The binder covers a patch of a putative endonuclease from Bacteroidota where a strand, the face of a helix and neighboring loops meet, mixing hydrophobic and charged side chains. The effects on binding described here are estimated from modeled structures, and neither the structures nor the effects have been tested experimentally.

Target sequence, possibly a single domain: MWAFLIFSTFSMKEFYVYAIKSLERNYIYVGMTDNPERRFDEHNSGKGKATKPYAPFRMIFLEKVGPREAARKREKYLKSGVGKEFLRNLI

Starting antibody Fv: VH: QVQLVQSGAEVKKPGASVKVSCKASGYNPLAYTIVWVRQAPGQGLEWMGDLDPDTGDTFYSENFKGRVTMTRDTSTSTVYMELSSLRSEDTAVYYCARGQRFTGEIGHWGQGTLVTVSS VL: DIQMTQSPSSLSASVGDRVTITCQASQDIGILLSWYQQKPGKAPKLLIYYVKYLADGVPSRFSGSGSGQDYTLTISSLQPEDFATYYCLQSRRLPRTFGQGTKLEIK

This is the structural model for those sequences.
Amino acid sequence: MWAFLIFSTFSMKEFYVYAIKSLERNYIYVGMTDNPERRFDEHNSGKGKATKPYAPFRMIFLEKVGPREAARKREKYLKSGVGKEFLRNLI
Amino acid sequence: QVQLVQSGAEVKKPGASVKVSCKASGYNPLAYTIVWVRQAPGQGLEWMGDLDPDTGDTFYSENFKGRVTMTRDTSTSTVYMELSSLRSEDTAVYYCARGQRFTGEIGHWGQGTLVTVSS
Amino acid sequence: DIQMTQSPSSLSASVGDRVTITCQASQDIGILLSWYQQKPGKAPKLLIYYVKYLADGVPSRFSGSGSGQDYTLTISSLQPEDFATYYCLQSRRLPRTFGQGTKLEIK
């Protein structure tokens, strides 16, 4: 029974969806994470594989979503053309 | 249209408390922090503290230790700064402002709230 | 705590002059330095962040430079609207600390 409780607690990690804007280029990256500060630091230190050429960044959007699957769905929306246009209008 | 609209000027006696409100609109509040900064007449800028509007976590300047409390009401997009045990040297303009999360630059400022403490 | 020392505390200059204001940190603050302009009776306005990046709407006559502990704000050709008080801010460590300010006056 404690295994179900531990697994249930483990699966209830809170996920965020975020967007970061390059300071050097016209580029917005969308991602999801359970630790926005750590992930932002990774992007800004050039440890983000896809984002390394575009560092440094500012965070322009952060949303607590909750479950991983809900965050993935939200991430997909923000990566879409409509989602990117929404993000572009935040800056 | 980022907006930070503060409550109006206050006149207080020593020993009282003041609570300044700051209503935030026109942006995603989770991407930013709220920063409180004050400025006494003819003086420089003094950082009072940061509020994380997502978690409600706060970081206060030691200069105000025990006298400042920052809170938020997510349903109205409003944050509050309360300063207790007021002294005449607390006479200042109090600003709320939008801070960039993680890096801290302060991009948008409220209009300021004058708090006058006099006997 | 990190102390931020601005120089000069005040200066007088003429329209068209090149003006330089410095900010020295008591410890390494990296790129987490920003510059603010404040006019009497108004809230401060962000000019520069990450040492050198202009905030939206800030004219290109403003520039920033520096690293480690020594930072500079430059106005390449002073305009009438630039007479104000200027502040640096470090955000590398809590508590955040402002410089004491530099009052720029018209000669």

Numbering runs sequentially along each chain. Binder residues are labeled heavy or light, and all others belong to the target.

At the start, heavy Phe102 sits against target Pro36, Glu37, Phe40 and Met59, while heavy Gln100 and Glu105 engage target Arg58. Light Tyr49, Tyr50 and Tyr53 gather around target Leu23. Each design is built on the working design, the best so far, and compared with it.

## Design 1: light Arg93 to His

Light Arg93, in CDR-L3, has no lasting contact with the target. When it comes to this mutation, predicted binding gets better. The histidine makes no lasting contact either, so the interface does not explain the gain. This becomes the working design.

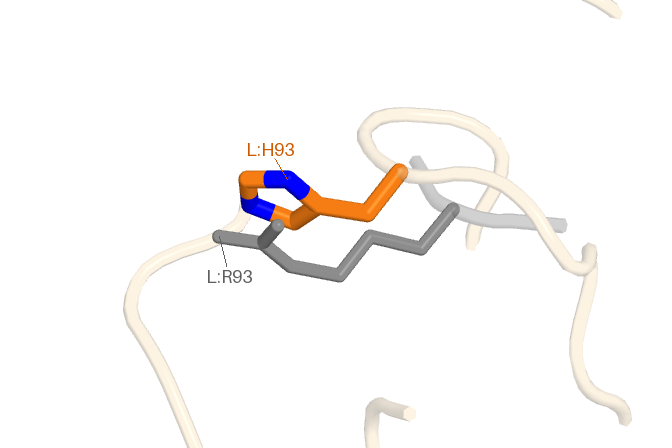
Light Arg93 to His, with the old side chain gray and the new one orange; target residues, blue in these close-ups, are too distant to appear here. These views use one predicted model apiece and draw its polar contacts as dashes; the description keeps to bonds found in a majority of the models.

## Design 2: heavy Pro29 to Leu

Heavy Pro29 lies in CDR-H1, without a steady target partner. Here is what leucine does to this binder: it lowers predicted affinity. It finds no partner, although heavy Asn28 and Ala31 reach target Leu62 and heavy Asp54 hydrogen-bonds to target Tyr16. These gains leave the decline unexplained, though the loop may benefit from proline's rigidity. Proline stays.

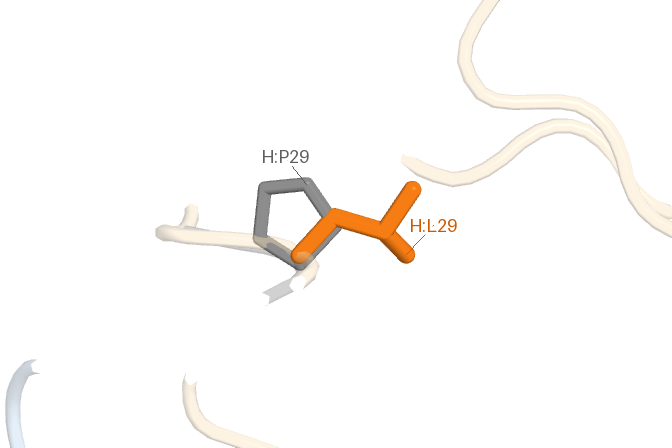
Heavy Pro29 to Leu, with no target residue near enough to draw.

## Design 3: heavy Gln100 to His

Heavy Gln100, in CDR-H3, hydrogen-bonds to target Arg58 and the backbone of Met59. The affinity forecast for histidine points down. The complex has no reliable modeled arrangement, so new contacts cannot be read. In this setting, a ring may struggle to reproduce the flexible amide's bonds. Glutamine stays.

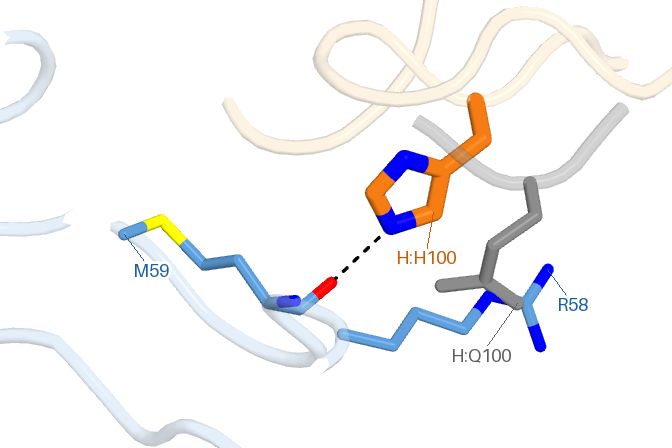
Heavy Gln100 to His, beside target Arg58 and Met59.

## Design 4: heavy Phe102 to Gln

Heavy Phe102, in CDR-H3, rests against target Pro36, Glu37, Phe40 and Met59. If glutamine is tested here, it is predicted to come out far behind the working design. No dependable binding position emerges. A polar amide is probably a poor substitute for a phenyl ring in this mostly hydrophobic hollow, and the mutation is dropped.

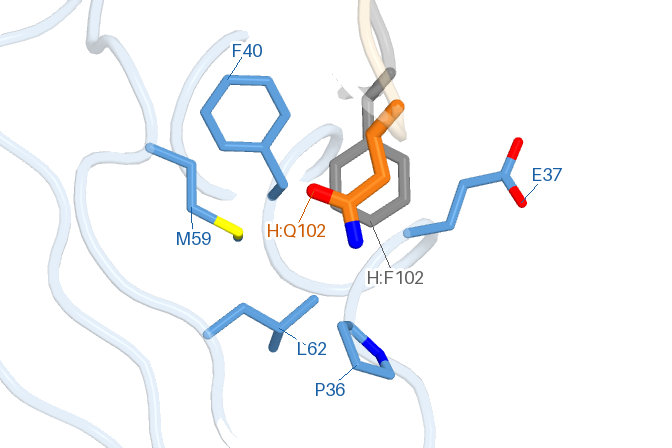
Heavy Phe102 to Gln, among target Pro36, Glu37, Phe40, Met59 and Leu62.

## Design 5: heavy Gln100 to His, light Leu32 to Gln

Heavy Gln100 bonds to target Arg58 and the Met59 backbone, while light Leu32, in CDR-L1, has no regular contact. With these mutations together, predicted binding gets worse.

The histidine lies against both target residues and keeps the backbone bond, but not the bond to Arg58. Light Gln32 finds no partner. The binder shifts, gaining heavy-chain contacts with target Leu62 and Glu63, while heavy Arg101 leaves Leu62 and light Tyr50 leaves target Pro56 and Phe57. The losses may outweigh the gains. Neither mutation is kept.

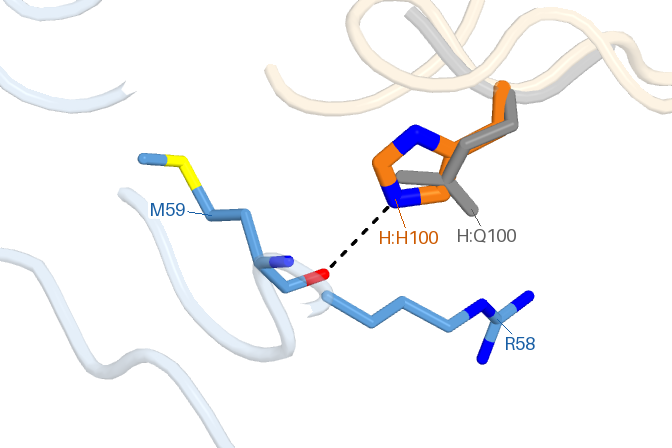
Heavy Gln100 to His near target Arg58 and Met59, with the old binder laid onto the new pose.

## Design 6: heavy Phe102 to His

Heavy Phe102 occupies the hollow between the target helix and Met59. Histidine here lowers predicted affinity sharply, and the binder's placement becomes uncertain. Aromatic character alone seems insufficient, perhaps because this ring is smaller and more polar. Phenylalanine stays.

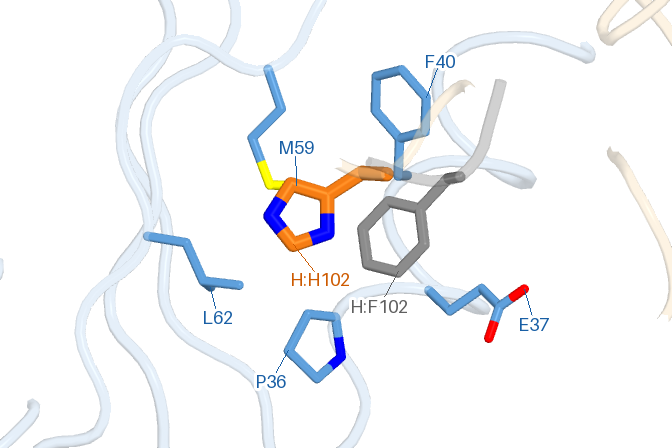
Heavy Phe102 to His, among target Pro36, Glu37, Phe40, Met59 and Leu62.

## Design 7: heavy Ala31 to Val, light Leu32 to Gln

Heavy Ala31, in CDR-H1, only grazes target Ile60 and Phe61, and light Leu32 has no steady partner. For this pair, the affinity forecast points up.

Valine settles against target Met59 and Phe61, plausibly filling hydrophobic space that alanine cannot reach. Light Gln32 brushes target Met1. The binder shifts much as in design 5, and heavy Asn28 also bonds to the backbone of target Leu62. Neither mutation is tried alone, so the credit is shared. Both enter the working design.

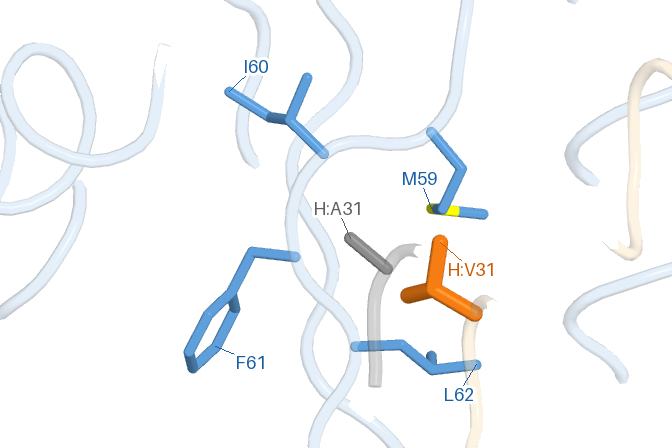
Heavy Ala31 to Val, against target Met59, Ile60, Phe61 and Leu62.

## Design 8: light Tyr50 to Ser

Light Tyr50, in CDR-L2, now touches target Leu23 and hydrogen-bonds to Asn44. If tested, serine is expected to come out about level with the working design. It loses both contacts, but light Ile31, Gln32 and Arg92 pick up target Met1 or Trp2, which may compensate. Tyrosine is retained.

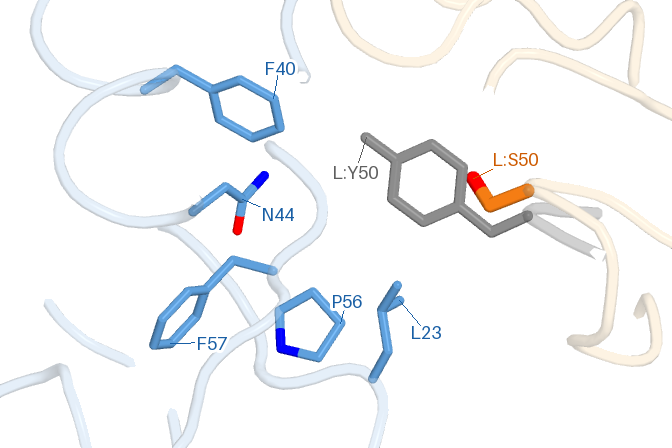
Light Tyr50 to Ser, near target Leu23, Phe40, Asn44, Pro56 and Phe57.

## Design 9: heavy Gly104 to Leu

Heavy Gly104, in CDR-H3, makes no sustained target contact. When it comes to leucine, predicted binding gets worse, even though the new side chain meets target Trp2. The loop may need glycine's backbone freedom or small size more than an extra hydrophobic contact. Glycine stays.

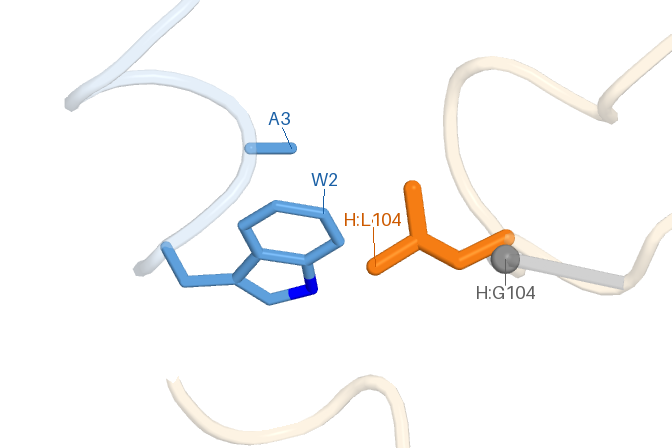
Heavy Gly104 to Leu, beside target Trp2 and Ala3.

## Design 10: light Tyr50 to Phe, light Ser91 to Met

Light Tyr50 contacts target Leu23 and Asn44, while light Ser91, in CDR-L3, has no steady partner. Together, these mutations lower predicted affinity greatly, leaving no trustworthy pose. Serine at light position 50 also gives up the Asn44 bond and is tolerated, so that loss alone is an unlikely cause. Crowding by methionine is possible but unproven. Both are discarded.

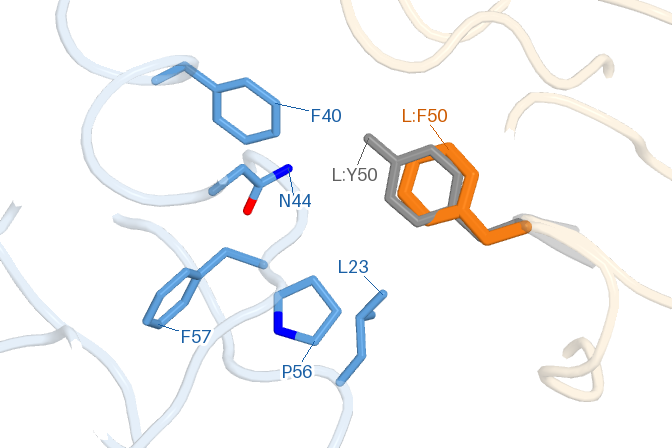
Light Tyr50 to Phe near target Leu23, Phe40, Asn44, Pro56 and Phe57, with the variant laid onto the earlier pose.

## Design 11: heavy Thr33 to Val

Heavy Thr33, in CDR-H1, has no persistent contact with the target. The affinity forecast for valine points up.

Swapping a hydroxyl for a methyl preserves the branched shape and probably suits the ring of target Phe7, which valine now touches. Light Ile31 and Tyr50 meet target Trp2, and light Gln32 bonds to the Met1 backbone, while light Tyr50 releases target Asn44. The target's N-terminal segment is becoming part of the interface. Valine joins the working design.

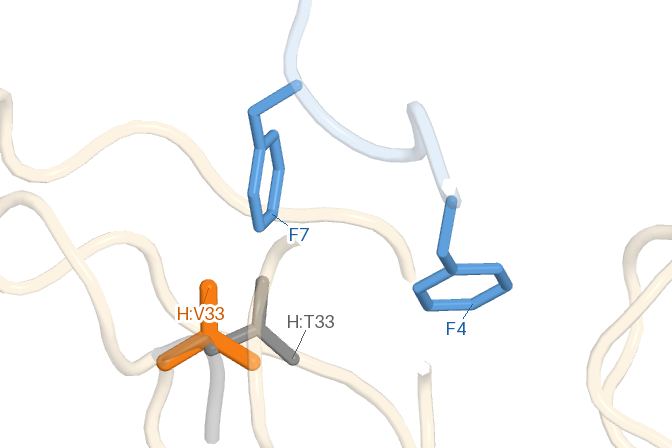
Heavy Thr33 to Val, beside target Phe4 and Phe7.

## Design 12: heavy Phe102 to Met

Heavy Phe102 now lies among target Phe10, Pro36, Phe40, Met59 and Leu62, and its backbone bonds to that of target Phe4. If tested, methionine is predicted to fall far behind the working design.

It contacts target Pro36, Glu37, Phe40 and Met59, but loses Phe4, Phe10 and Leu62. The binder shifts: light Tyr50 regains target Asn44 and Pro56, while heavy Val31, Val33 and Asp50 lose hydrophobic partners. Taken with glutamine and histidine, this suggests the hollow needs a ring that is both broad and nonpolar. Phenylalanine stays.

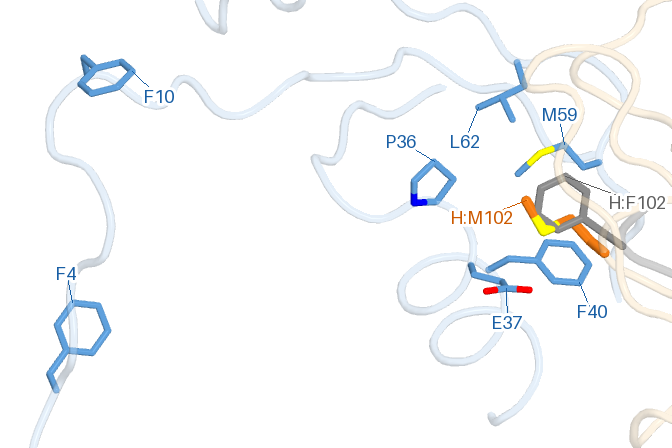
Heavy Phe102 to Met, among target Phe4, Phe10, Pro36, Glu37, Phe40, Met59 and Leu62.

## Design 13: heavy Gln100 to His, light Tyr49 to Leu

Heavy Gln100 now bonds only to the backbone of target Met59, and light Tyr49, a framework residue, touches target Leu23. With this pair, predicted binding gets better.

Histidine keeps the backbone bond and lies against target Arg58 and Met59, while leucine preserves the Leu23 contact. Heavy Glu105 gains a salt bridge to Arg58, and light Leu94 reaches target Phe4. Unlike in designs 3 and 5, glutamine has no Arg58 bond to give up, which may make histidine affordable, though leucine could equally account for the gain. Both are carried forward.

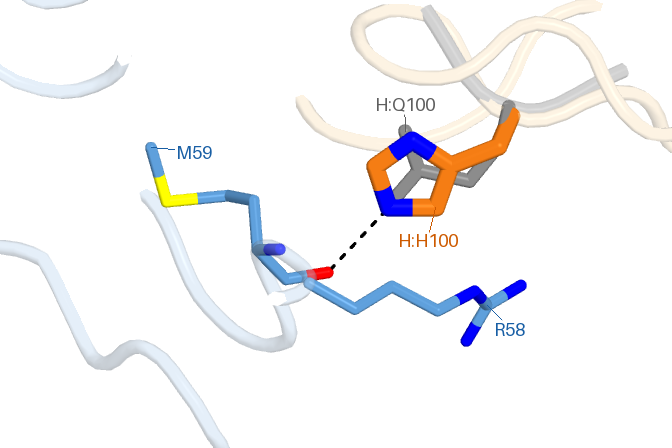
Heavy Gln100 to His, against target Arg58 and Met59.

## Design 14: heavy His100 to Arg, light Leu94 to Ser

Heavy His100 engages target Arg58 and Met59, and light Leu94, in CDR-L3, touches target Phe4 and Ile6. These mutations together lower predicted affinity.

Arginine keeps the backbone bond but puts a positive charge beside target Arg58, and serine loses both hydrophobic contacts. Despite some gains elsewhere, heavy Asp50, Asp52 and Asp57 all leave target Phe7. Repulsion and lost packing could each contribute. Neither mutation is kept.

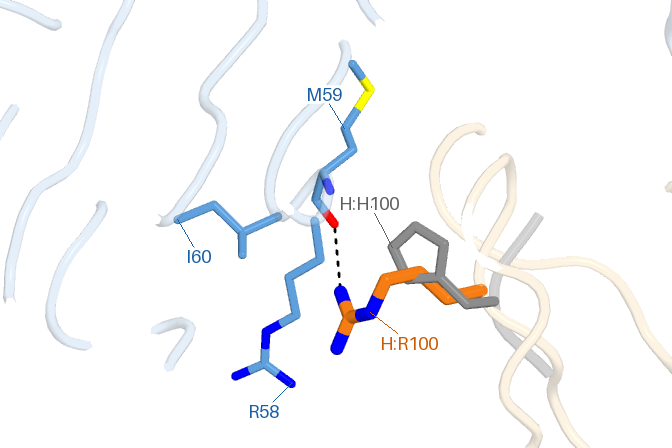
Heavy His100 to Arg, beside target Arg58, Met59 and Ile60.

## Design 15: heavy Asp54 to Glu

Heavy Asp54, in CDR-H2, has no steady contact at this stage. The affinity forecast for glutamate points up.

The longer side chain reaches target Thr9, to which heavy Asp52 and Arg101 now hydrogen-bond. Heavy Leu30 gains target Phe10, while heavy Arg101 leaves Leu5. With the charge unchanged, the added reach probably helps seat this stretch of the target. Glutamate enters the working design.

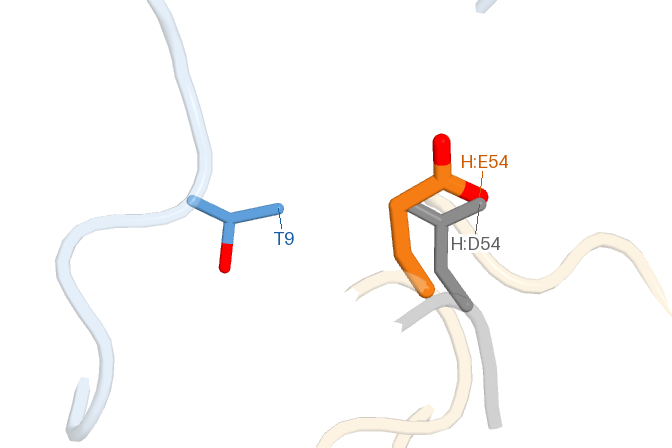
Heavy Asp54 to Glu, next to target Thr9.

## Design 16: heavy Val31 to Lys, heavy Asp57 to Trp

Heavy Val31 rests on target Met59, Phe61 and Leu62, and heavy Asp57, in CDR-H2, on target Phe7. If tested, the pair is expected to trail the working design by a wide margin. No convincing bound arrangement emerges. Lysine may bury a charge in a hydrophobic patch and tryptophan may be too bulky, but their effects cannot be separated. Both are dropped.

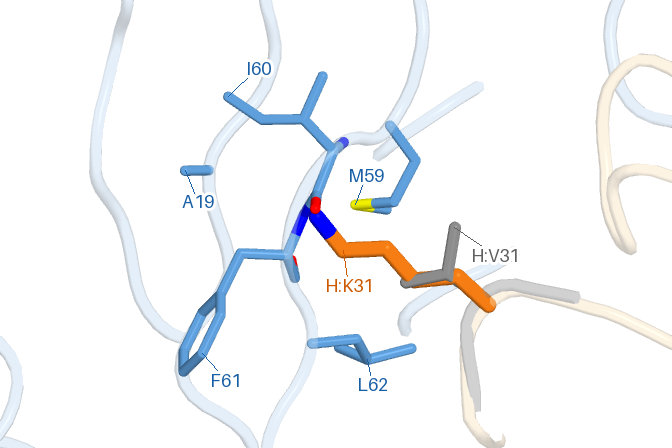
Heavy Val31 to Lys near target Ala19, Met59, Ile60, Phe61 and Leu62, with the variant laid onto the earlier pose.

## Design 17: heavy Glu105 to Asp

Heavy Glu105, in CDR-H3, forms a salt bridge with target Arg58. When it comes to aspartate, predicted binding stays about where it was. The bridge survives, although heavy Thr103 slips off target Phe40. Side-chain length seems to matter little while the charges still pair. Glutamate is retained.

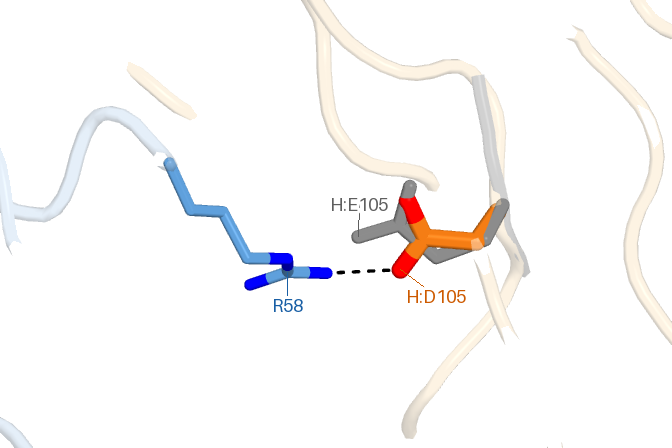
Heavy Glu105 to Asp, facing target Arg58.

## Design 18: heavy Asp52 to Leu, light Ser91 to Gln

Heavy Asp52, in CDR-H2, touches target Phe7 and hydrogen-bonds to Thr9, while light Ser91 now meets target Phe4. The two mutations lower predicted affinity.

Neither replacement holds a contact, and heavy Leu30, Val33 and Asp50 lose target Phe10, Phe7 and Ile6, respectively. Heavy Arg101 gains a salt bridge to target Glu37, but heavy Arg98 approaches the like-charged target Arg58. A looser hold on the N-terminal segment is the likely cost, and the pair is discarded.

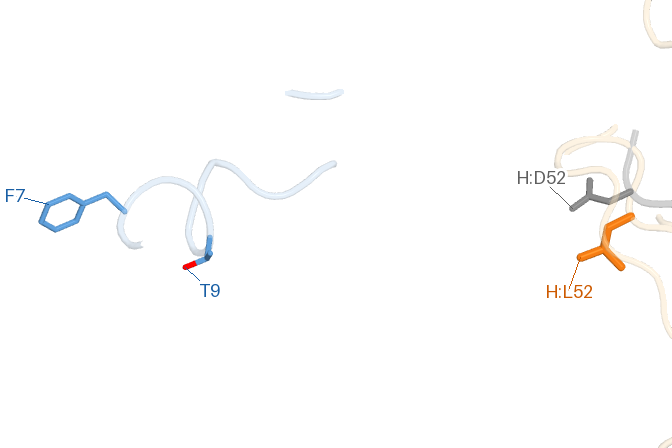
Heavy Asp52 to Leu, beside target Phe7 and Thr9.

## The resulting binder

Design 15 is the best overall, with a confidently modeled interface and far better predicted binding than the start. It carries heavy Ala31 to Val, Thr33 to Val, Asp54 to Glu and Gln100 to His, plus light Leu32 to Gln, Tyr49 to Leu and Arg93 to His.

Final sequence: VH: QVQLVQSGAEVKKPGASVKVSCKASGYNPLVYVIVWVRQAPGQGLEWMGDLDPETGDTFYSENFKGRVTMTRDTSTSTVYMELSSLRSEDTAVYYCARGHRFTGEIGHWGQGTLVTVSS VL: DIQMTQSPSSLSASVGDRVTITCQASQDIGIQLSWYQQKPGKAPKLLILYVKYLADGVPSRFSGSGSGQDYTLTISSLQPEDFATYYCLQSRHLPRTFGQGTKLEIK

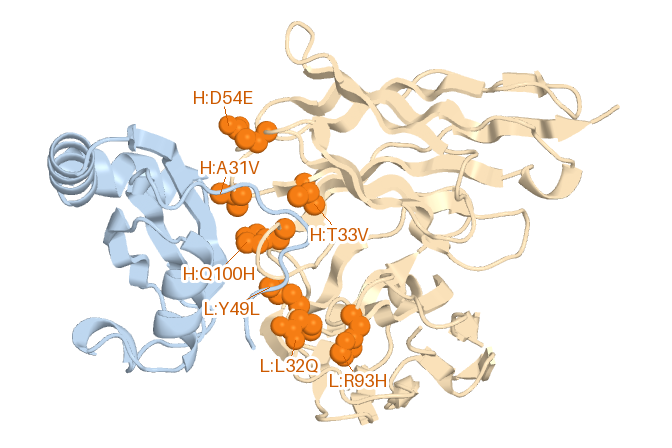
The whole final complex, with the target pale blue, the binder pale orange and side chains that differ from the start as orange spheres.

## What the predictions favor

Above all, the predictions favor phenylalanine at heavy 102, in the hollow lined by target Phe10, Pro36, Phe40, Met59 and Leu62. Compact hydrophobic side chains suit heavy 31, against target Met59 and Phe61, and heavy 33, against target Phe7.

They also favor holding the target's N-terminal segment, with light Gln32 bonding to its backbone, light Leu94 on Phe4 and Ile6, and heavy Asp52 and Glu54 at Thr9. Target Arg58 pairs with either acid at heavy 105. Heavy 100 keeps a bond to the target Met59 backbone, with histidine favored only in the later setting alongside light Leu49.

The changes to avoid are glutamine, histidine or methionine at heavy 102, and leucine in place of heavy Pro29 or Gly104. Positive charge at heavy 31 or 100 and larger side chains at light 91 also look unfavorable, though that evidence comes only from paired mutations.